# Side-chain swaps in a minibinder against the acetolactate synthase small subunit

An exposed β-strand offers hydrogen bonds that water already satisfies, so a binder must replace them and also fit its side chains to the mixed polar and nonpolar surface around them. The small subunit of Campylobacter acetolactate synthase poses this problem to a 69-residue minibinder, which meets it with a strand and two helices.

Target sequence: MRRVLSVVVLNEHGVLSRISGLFSGRGYNIDSLTVAPVPNSEFSRITIVTSGDEHTIEQIIKQLHKLISTYKVIDNGIFVEREMVLVKVSLNENFAGLDAILKSANGTITHADEHNIIIMACDSSAHIDNFIKVMKKYNPIQIVRSGSAMMECE

Starting binder: VFAFLFFKNNDGDPEDRRIQQRMFDLLEELMDRMAEAGGDGEDDEEIRRLWDEIFELNAELSQRQFRRQ

This is the structural model for those sequences.
């Protein structure tokens, strides 16, 4: 099962190493990691996307709570999650159907020059997975995918 | 520091794990340097270099995942 966790941690040396060590030392999976400062504070928000069975995820949350730097773990409730992808495509490709695909995925062309376009999409992880799959027909030169950002609604 | 990194590896692929570990090491160094700089390191050439390497590795992981599908 996929789980999105947000951890608010004190900014100090070695915090990411401790999280990385926790995950690698126990064989936990990290699908993405997003770090952002909490404005005007000594804290950062680290959003971790992981996968595992219920027991594994319960252990991950428990271990994150035990880290000295941890101020808060957000592991449930109503939240917004988004990730972004950039897809570079050559102008030599056949763009048949691209307009419909971009409209469906809320994708935009964010850059164009004489050789390439760069397309951006920002949506849920599942929608980005599908967007990347559909974009294969245009023989992308390069794909860059972000990790998820998450914010609790309450 | 803003880092929006995609780390998904494919069933424990050793090269994906090596790239992911490298990205973690670089991100920790970046965060340490940003903390030393007092929150505004955008003009710091080393901080920029660390970002460039992290994003290049992230692009490599993204492309490896794409090629496997």
């Amino acid at each position: 099962m996929r789980r999105v966790l947000s951890v608010v941690v004190l900014n100090e040396h070695g915090v990411l190493s401790r999280i990385s060590g926790l995950f690698s030392g126990r064989g936990y999976n990290i699908d993405s990691l997003t770090v952002a400062p909490v404005p005007n504070s000594e804290f950062s928000r680290i959003t971790i996307v992981t996968s595992g069975d219920e027991h594994t995820i319960e252990q991950i949350i428990k271990q994150l709570h035990k880290l000295i730097s941890t101020y808060k773990v957000i592991d449930n409730g109503i939240f917004v999650e988004r990730e972004m992808v950039l897809v570079k495509v050559s102008l030599n490709e056949n763009f048949a159907g691209l307009d419909a695909i971009l409209k469906s995925a809320n994708g935009t062309i964010t850059h164009a020059d004489e050789h390439n376009i760069i397309i951006m999409a920002c949506d849920s992880s599942a929608h980005i997975d599908n967007f990347i799959k559909v974009m294969k027909k245009y023989n992308p030169i390069q794909i860059v995918r972000s990790g998820s950002a998450m914010m609790e609604c309450e | 520091v803003f880092a929006f990194l995609f780390f998904k590896n494919n069933d424990g692929d050793p090269e994906d794990r090596r790239i992911q570990q490298r990205m973690f090491d670089l991100l920790e160094e970046l965060m340490d340097r940003m903390a030393e700089a007092g929150g505004d390191g955008e003009d710091d050439e080393e901080i920029r270099r660390l970002w460039d390497e992290i994003f290049e590795l992230n692009a490599e992981l993204s492309q490896r995942q794409f090629r496997r599908q």

All structures and outcomes here are computed predictions, and none has been checked by experiment. Each round is made from, and compared with, the best design so far.

(1) Q21Y replaces a glutamine in the binder's first helix that only grazes target S20. Predicted binding is essentially unchanged, and the swap is not kept. Tyrosine rests against target S24, a contact that apparently adds little.

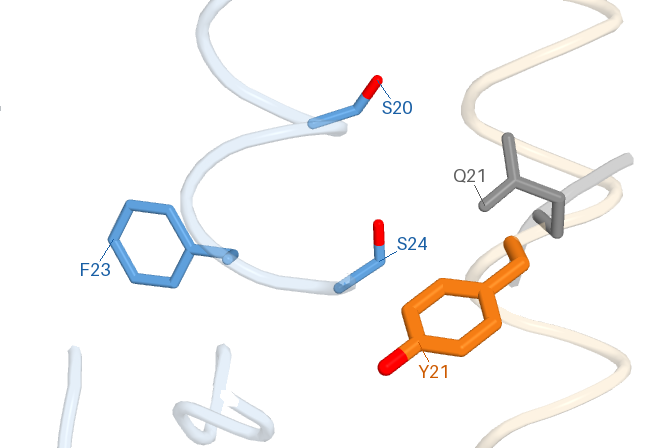
Q21Y beside target S20, F23 and S24, with the old side chain gray, the new one orange and target residues blue. Each close-up shows one of several predicted models, with close polar atoms joined by dashes; a bond that most other predictions lack is treated as absent in the text.

(2) F24N, in the same helix, removes a ring lying against target S20, I30 and L33. The swap is predicted to weaken binding and is dropped. The variant cannot be placed reliably, but a small polar amide probably suits this largely nonpolar patch poorly.

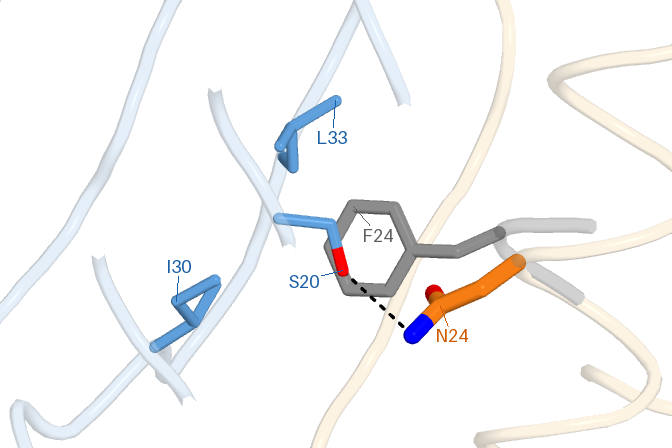
F24N with target S20, I30 and L33.

(3) F24Y adds a hydroxyl to that same ring. Modelled binding stays about level, so phenylalanine remains. Tyrosine covers the same target residues, suggesting that the hydroxyl is tolerated, while the binder's strand and following loop trade contacts with target I30, L33 and T34 for others with R145 and S146.

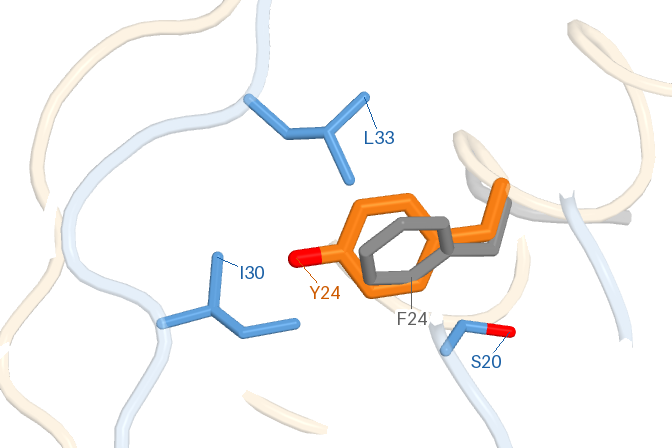
F24Y with target S20, I30 and L33.

(4) L5F enlarges a binder strand residue whose backbone pairs with target L33. It makes no appreciable difference to predicted binding and is set aside. The modelled arrangement is too uncertain to explain why.

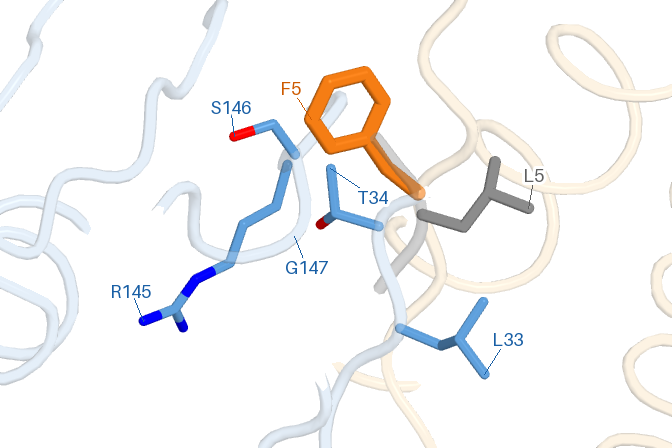
L5F among target L33, T34, R145, S146 and G147.

(5) E28L and D32Q remove acidic groups from the first helix, where E28 hydrogen-bonds to the backbone of target G14 and S17, and D32 touches and hydrogen-bonds to target H13. Together they are predicted to weaken binding, and neither is kept. No dependable structure emerges; lost carboxylate hydrogen bonds are a plausible cause, though neither swap can be blamed individually.

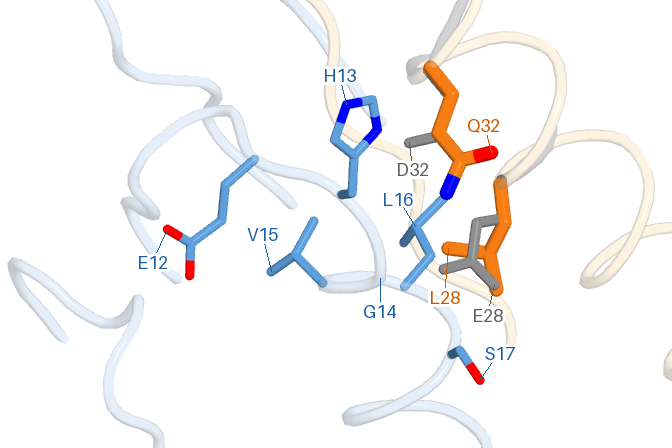
E28L and D32Q, overlaid on the earlier design's pose, near target H13, G14 and S17.

(6) M31F changes a first-helix methionine that contacts target L16 and V35. This is predicted to strengthen binding, giving a new best design so far. The ring retains target V35 and reaches N11, V15, S44 and I46, while binder F24 picks up target L16. A broad, rigid side chain probably fills the space between the target's helix and sheet more completely.

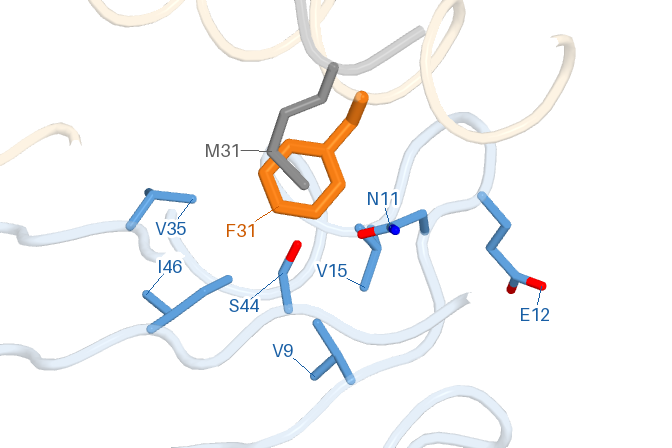
M31F among target N11, V15, V35, S44 and I46.

(7) F6R puts a positive charge in the binder's strand, where phenylalanine leans on target R145. Binding is predicted to weaken, so F6 stays. The variant's placement is uncertain, but lost ring packing and repulsion between the arginines could both contribute.

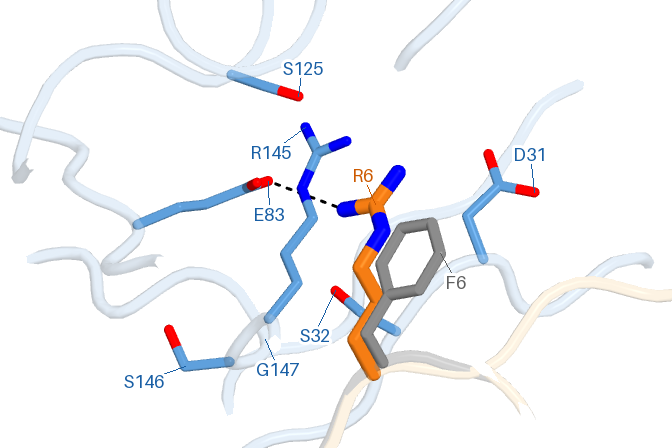
F6R near target D31, S32, E83 and R145.

(8) F6N exchanges that ring on target R145 for a small neutral amide. This too is predicted to weaken binding and is discarded. There is no trustworthy structure to inspect, though the result suggests that added charge is not the only way to lose ground here.

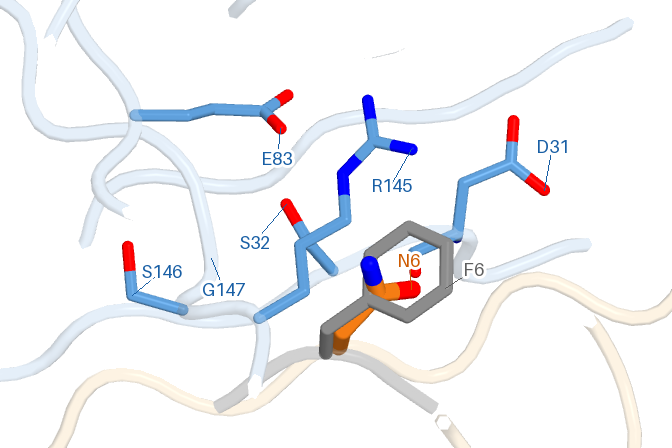
F6N near target D31, S32, E83 and R145.

(9) Q63T shortens a second-helix residue that hydrogen-bonds to the backbone of target I141 and I143. The swap is predicted to strengthen binding and is carried forward. Threonine keeps the I143 bond, binder R67 takes over the one to target I141, and binder F55 meets target V144. The compact side chain may let the helix settle better along this target strand.

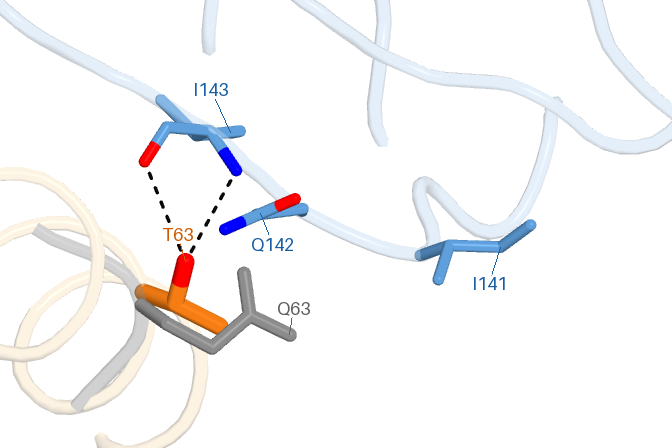
Q63T beside target I141, Q142 and I143.

(10) F6N is tried on the updated design, whose F6 contacts target R145 and S146. The prediction is again for weakened binding, and phenylalanine is retained. Asparagine merely brushes target D31, S32 and R145, and among other shifts binder L5 loses its packing against target L33. The amide seems not to replace the ring's contact in this setting.

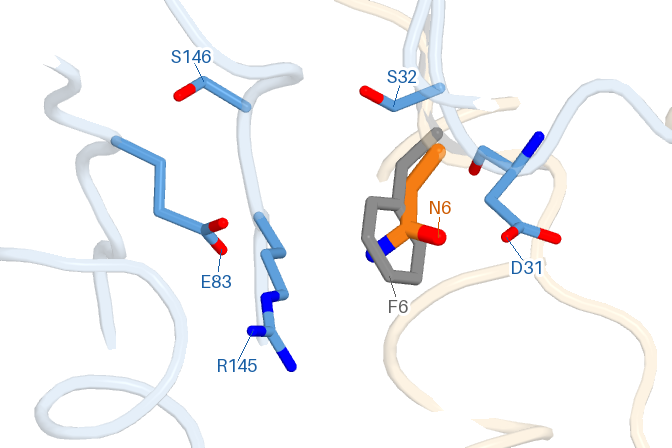
F6N with target D31, S32, R145 and S146.

(11) F24M and L27A trim the first helix, where F24 touches target L16, S20 and L33, and L27 touches target L16 and V35. Predicted to strengthen binding, the pair joins the best design so far. M24 keeps only S20, and A27 scarcely reaches L16. Binder E28 gains contact with target S17 and a hydrogen bond to S20, binder F31 exchanges target N11 and I46 for L16, and binder D32 loses its hydrogen bond to target H13. Reduced bulk may let the helix reseat, but the credit cannot be divided between the swaps.

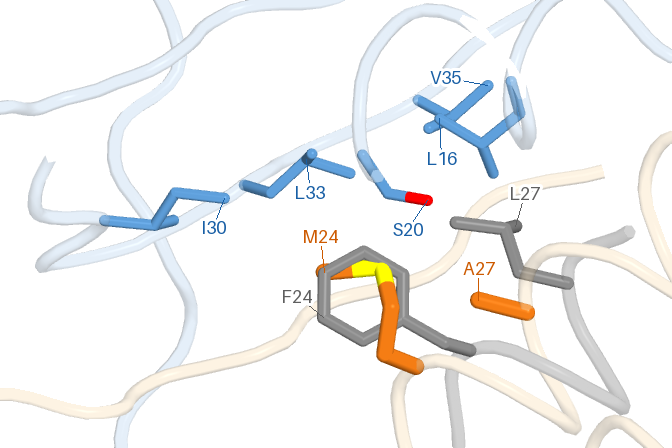
F24M and L27A with target L16, S20, I30, L33 and V35.

(12) F6N returns in this new background, replacing a ring that still rests on target R145. This time predicted binding holds about steady, and the swap is not adopted. Asparagine lies against R145 and hydrogen-bonds to the backbone of target S146, which may offset the missing ring.

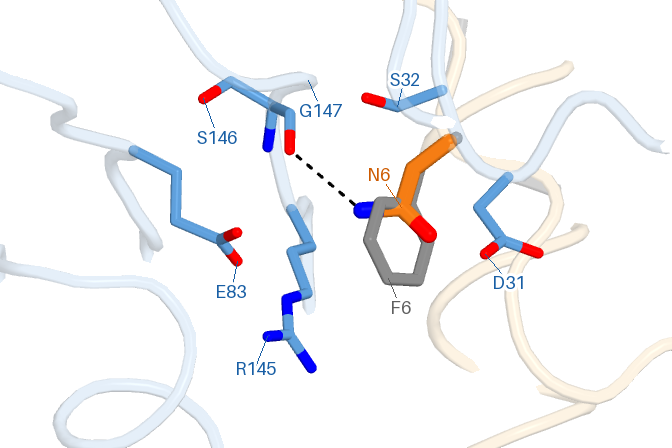
F6N alongside target R145, S146 and G147.

(13) S62W enlarges a second-helix serine that sits against target I143 and V144 and hydrogen-bonds to the backbone of R145. The change is predicted to weaken binding, so serine stays. Tryptophan reaches target I132, I143 and R145 but gives up the hydrogen bond and the V144 contact, a loss its larger surface apparently cannot repay.

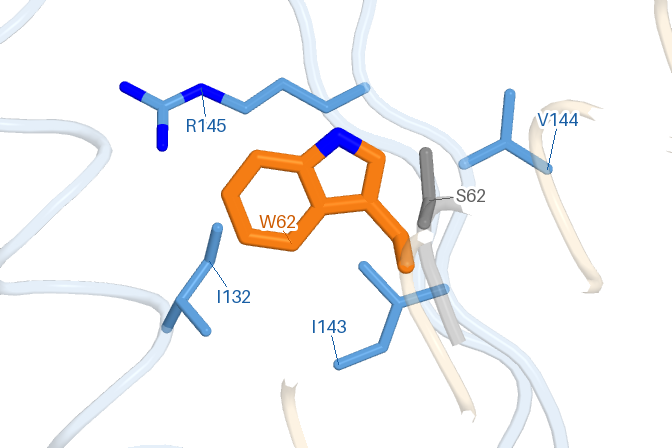
S62W among target I132, I143, V144 and R145.

(14) A3I alters a binder strand residue that pairs with target V35 through the backbone alone. Binding is predicted to strengthen, and the swap is kept. Isoleucine preserves the pairing and adds packing against V35. That nonpolar contact is a likely reason, perhaps helped by the preference of β-branched residues for strands.

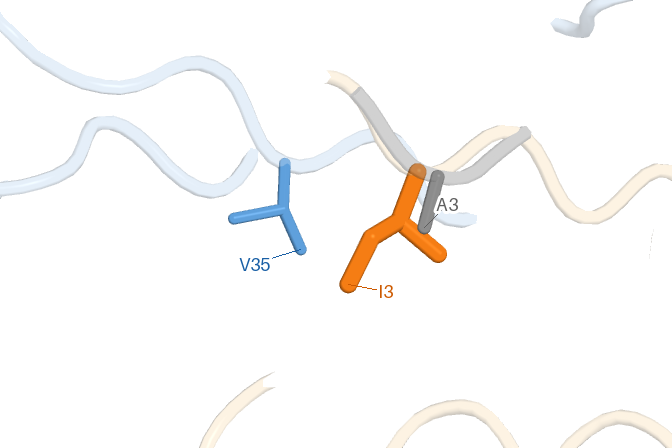
A3I beside target V35.

(15) F6N and R68A together remove the ring on target R145 and a second-helix arginine with no persistent target contact. The combination is predicted to weaken binding and is dropped. N6 makes the same contacts as in round 12, and A68 stays unengaged. The lost ring is a reasonable suspect, but the contacts do not explain the difference from that round, and R68A may contribute.

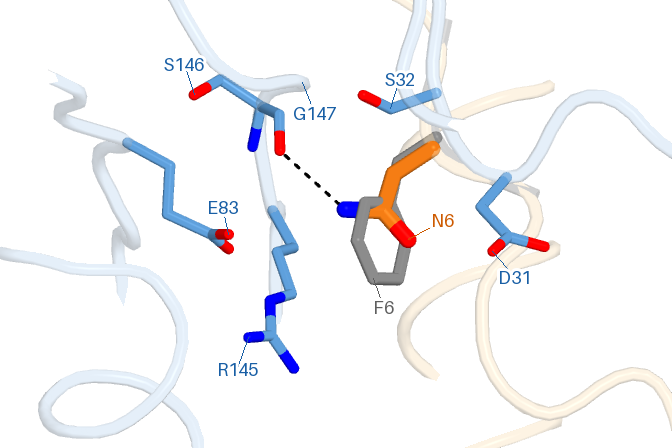
F6N near target D31, R145, S146 and G147.

(16) R33L replaces a first-helix arginine that has no lasting contact with the target. Predicted binding hardly moves, and arginine remains. Leucine also fails to engage the target, which probably accounts for the indifference, although binder E36 loses a hydrogen bond to target H13.

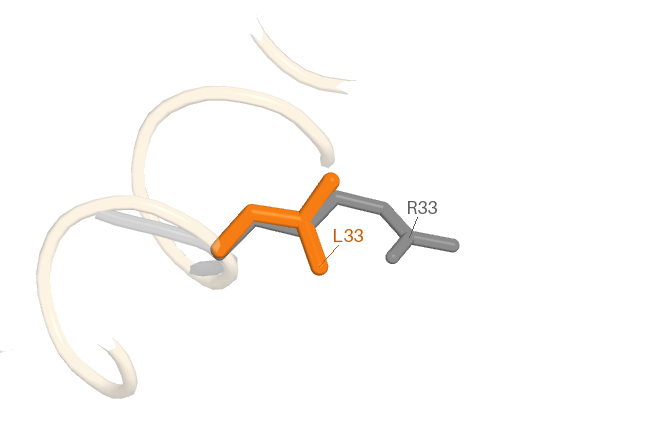
R33L, with no target residue near enough to be drawn.

The best design overall comes from round 14 and carries A3I, F24M, L27A, M31F and Q63T. Its predicted binding is far stronger than that of the starting binder, and its interface is modelled with confidence.

Final binder: VFIFLFFKNNDGDPEDRRIQQRMMDLAEELFDRMAEAGGDGEDDEEIRRLWDEIFELNAELSTRQFRRQ

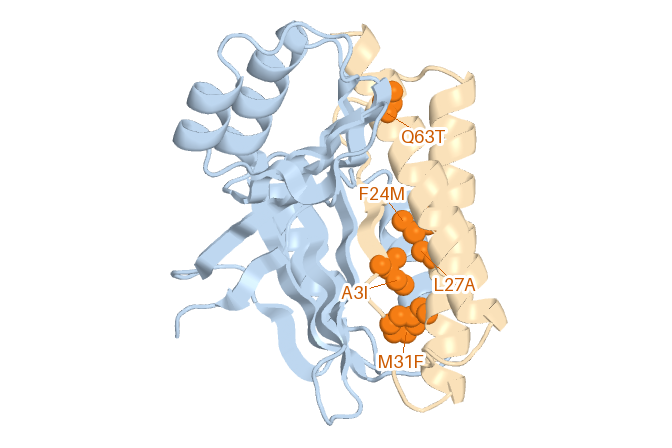
The final complex, with the target pale blue, the binder pale orange and side chains that differ from the start as orange spheres.

For this target, the predictions favor a binder whose backbone at positions 3, 5, 7 and 8 pairs with target V35, L33 and D31. Along that strand, they favor a branched nonpolar side chain at position 3 and phenylalanine at position 6, against target R145. Arginine at position 6 is disfavored, and asparagine at best breaks even.

In the binder's first helix, the favored arrangement has an aromatic ring at position 31 against target V15, L16 and V35, with methionine and alanine together at positions 24 and 27. Position 24 also tolerates an aromatic ring, but asparagine there is best avoided, as is the joint removal of the acids at positions 28 and 32, which face the target stretch from H13 to S20.

In the second helix, the predictions favor small hydroxyl-bearing residues at positions 62 and 63, which hydrogen-bond to the target backbone at R145 and I143, and they disfavor bulky tryptophan at 62. Binder F66 extends this surface over target I132, K136, P140 and I143, though no round tests its contribution.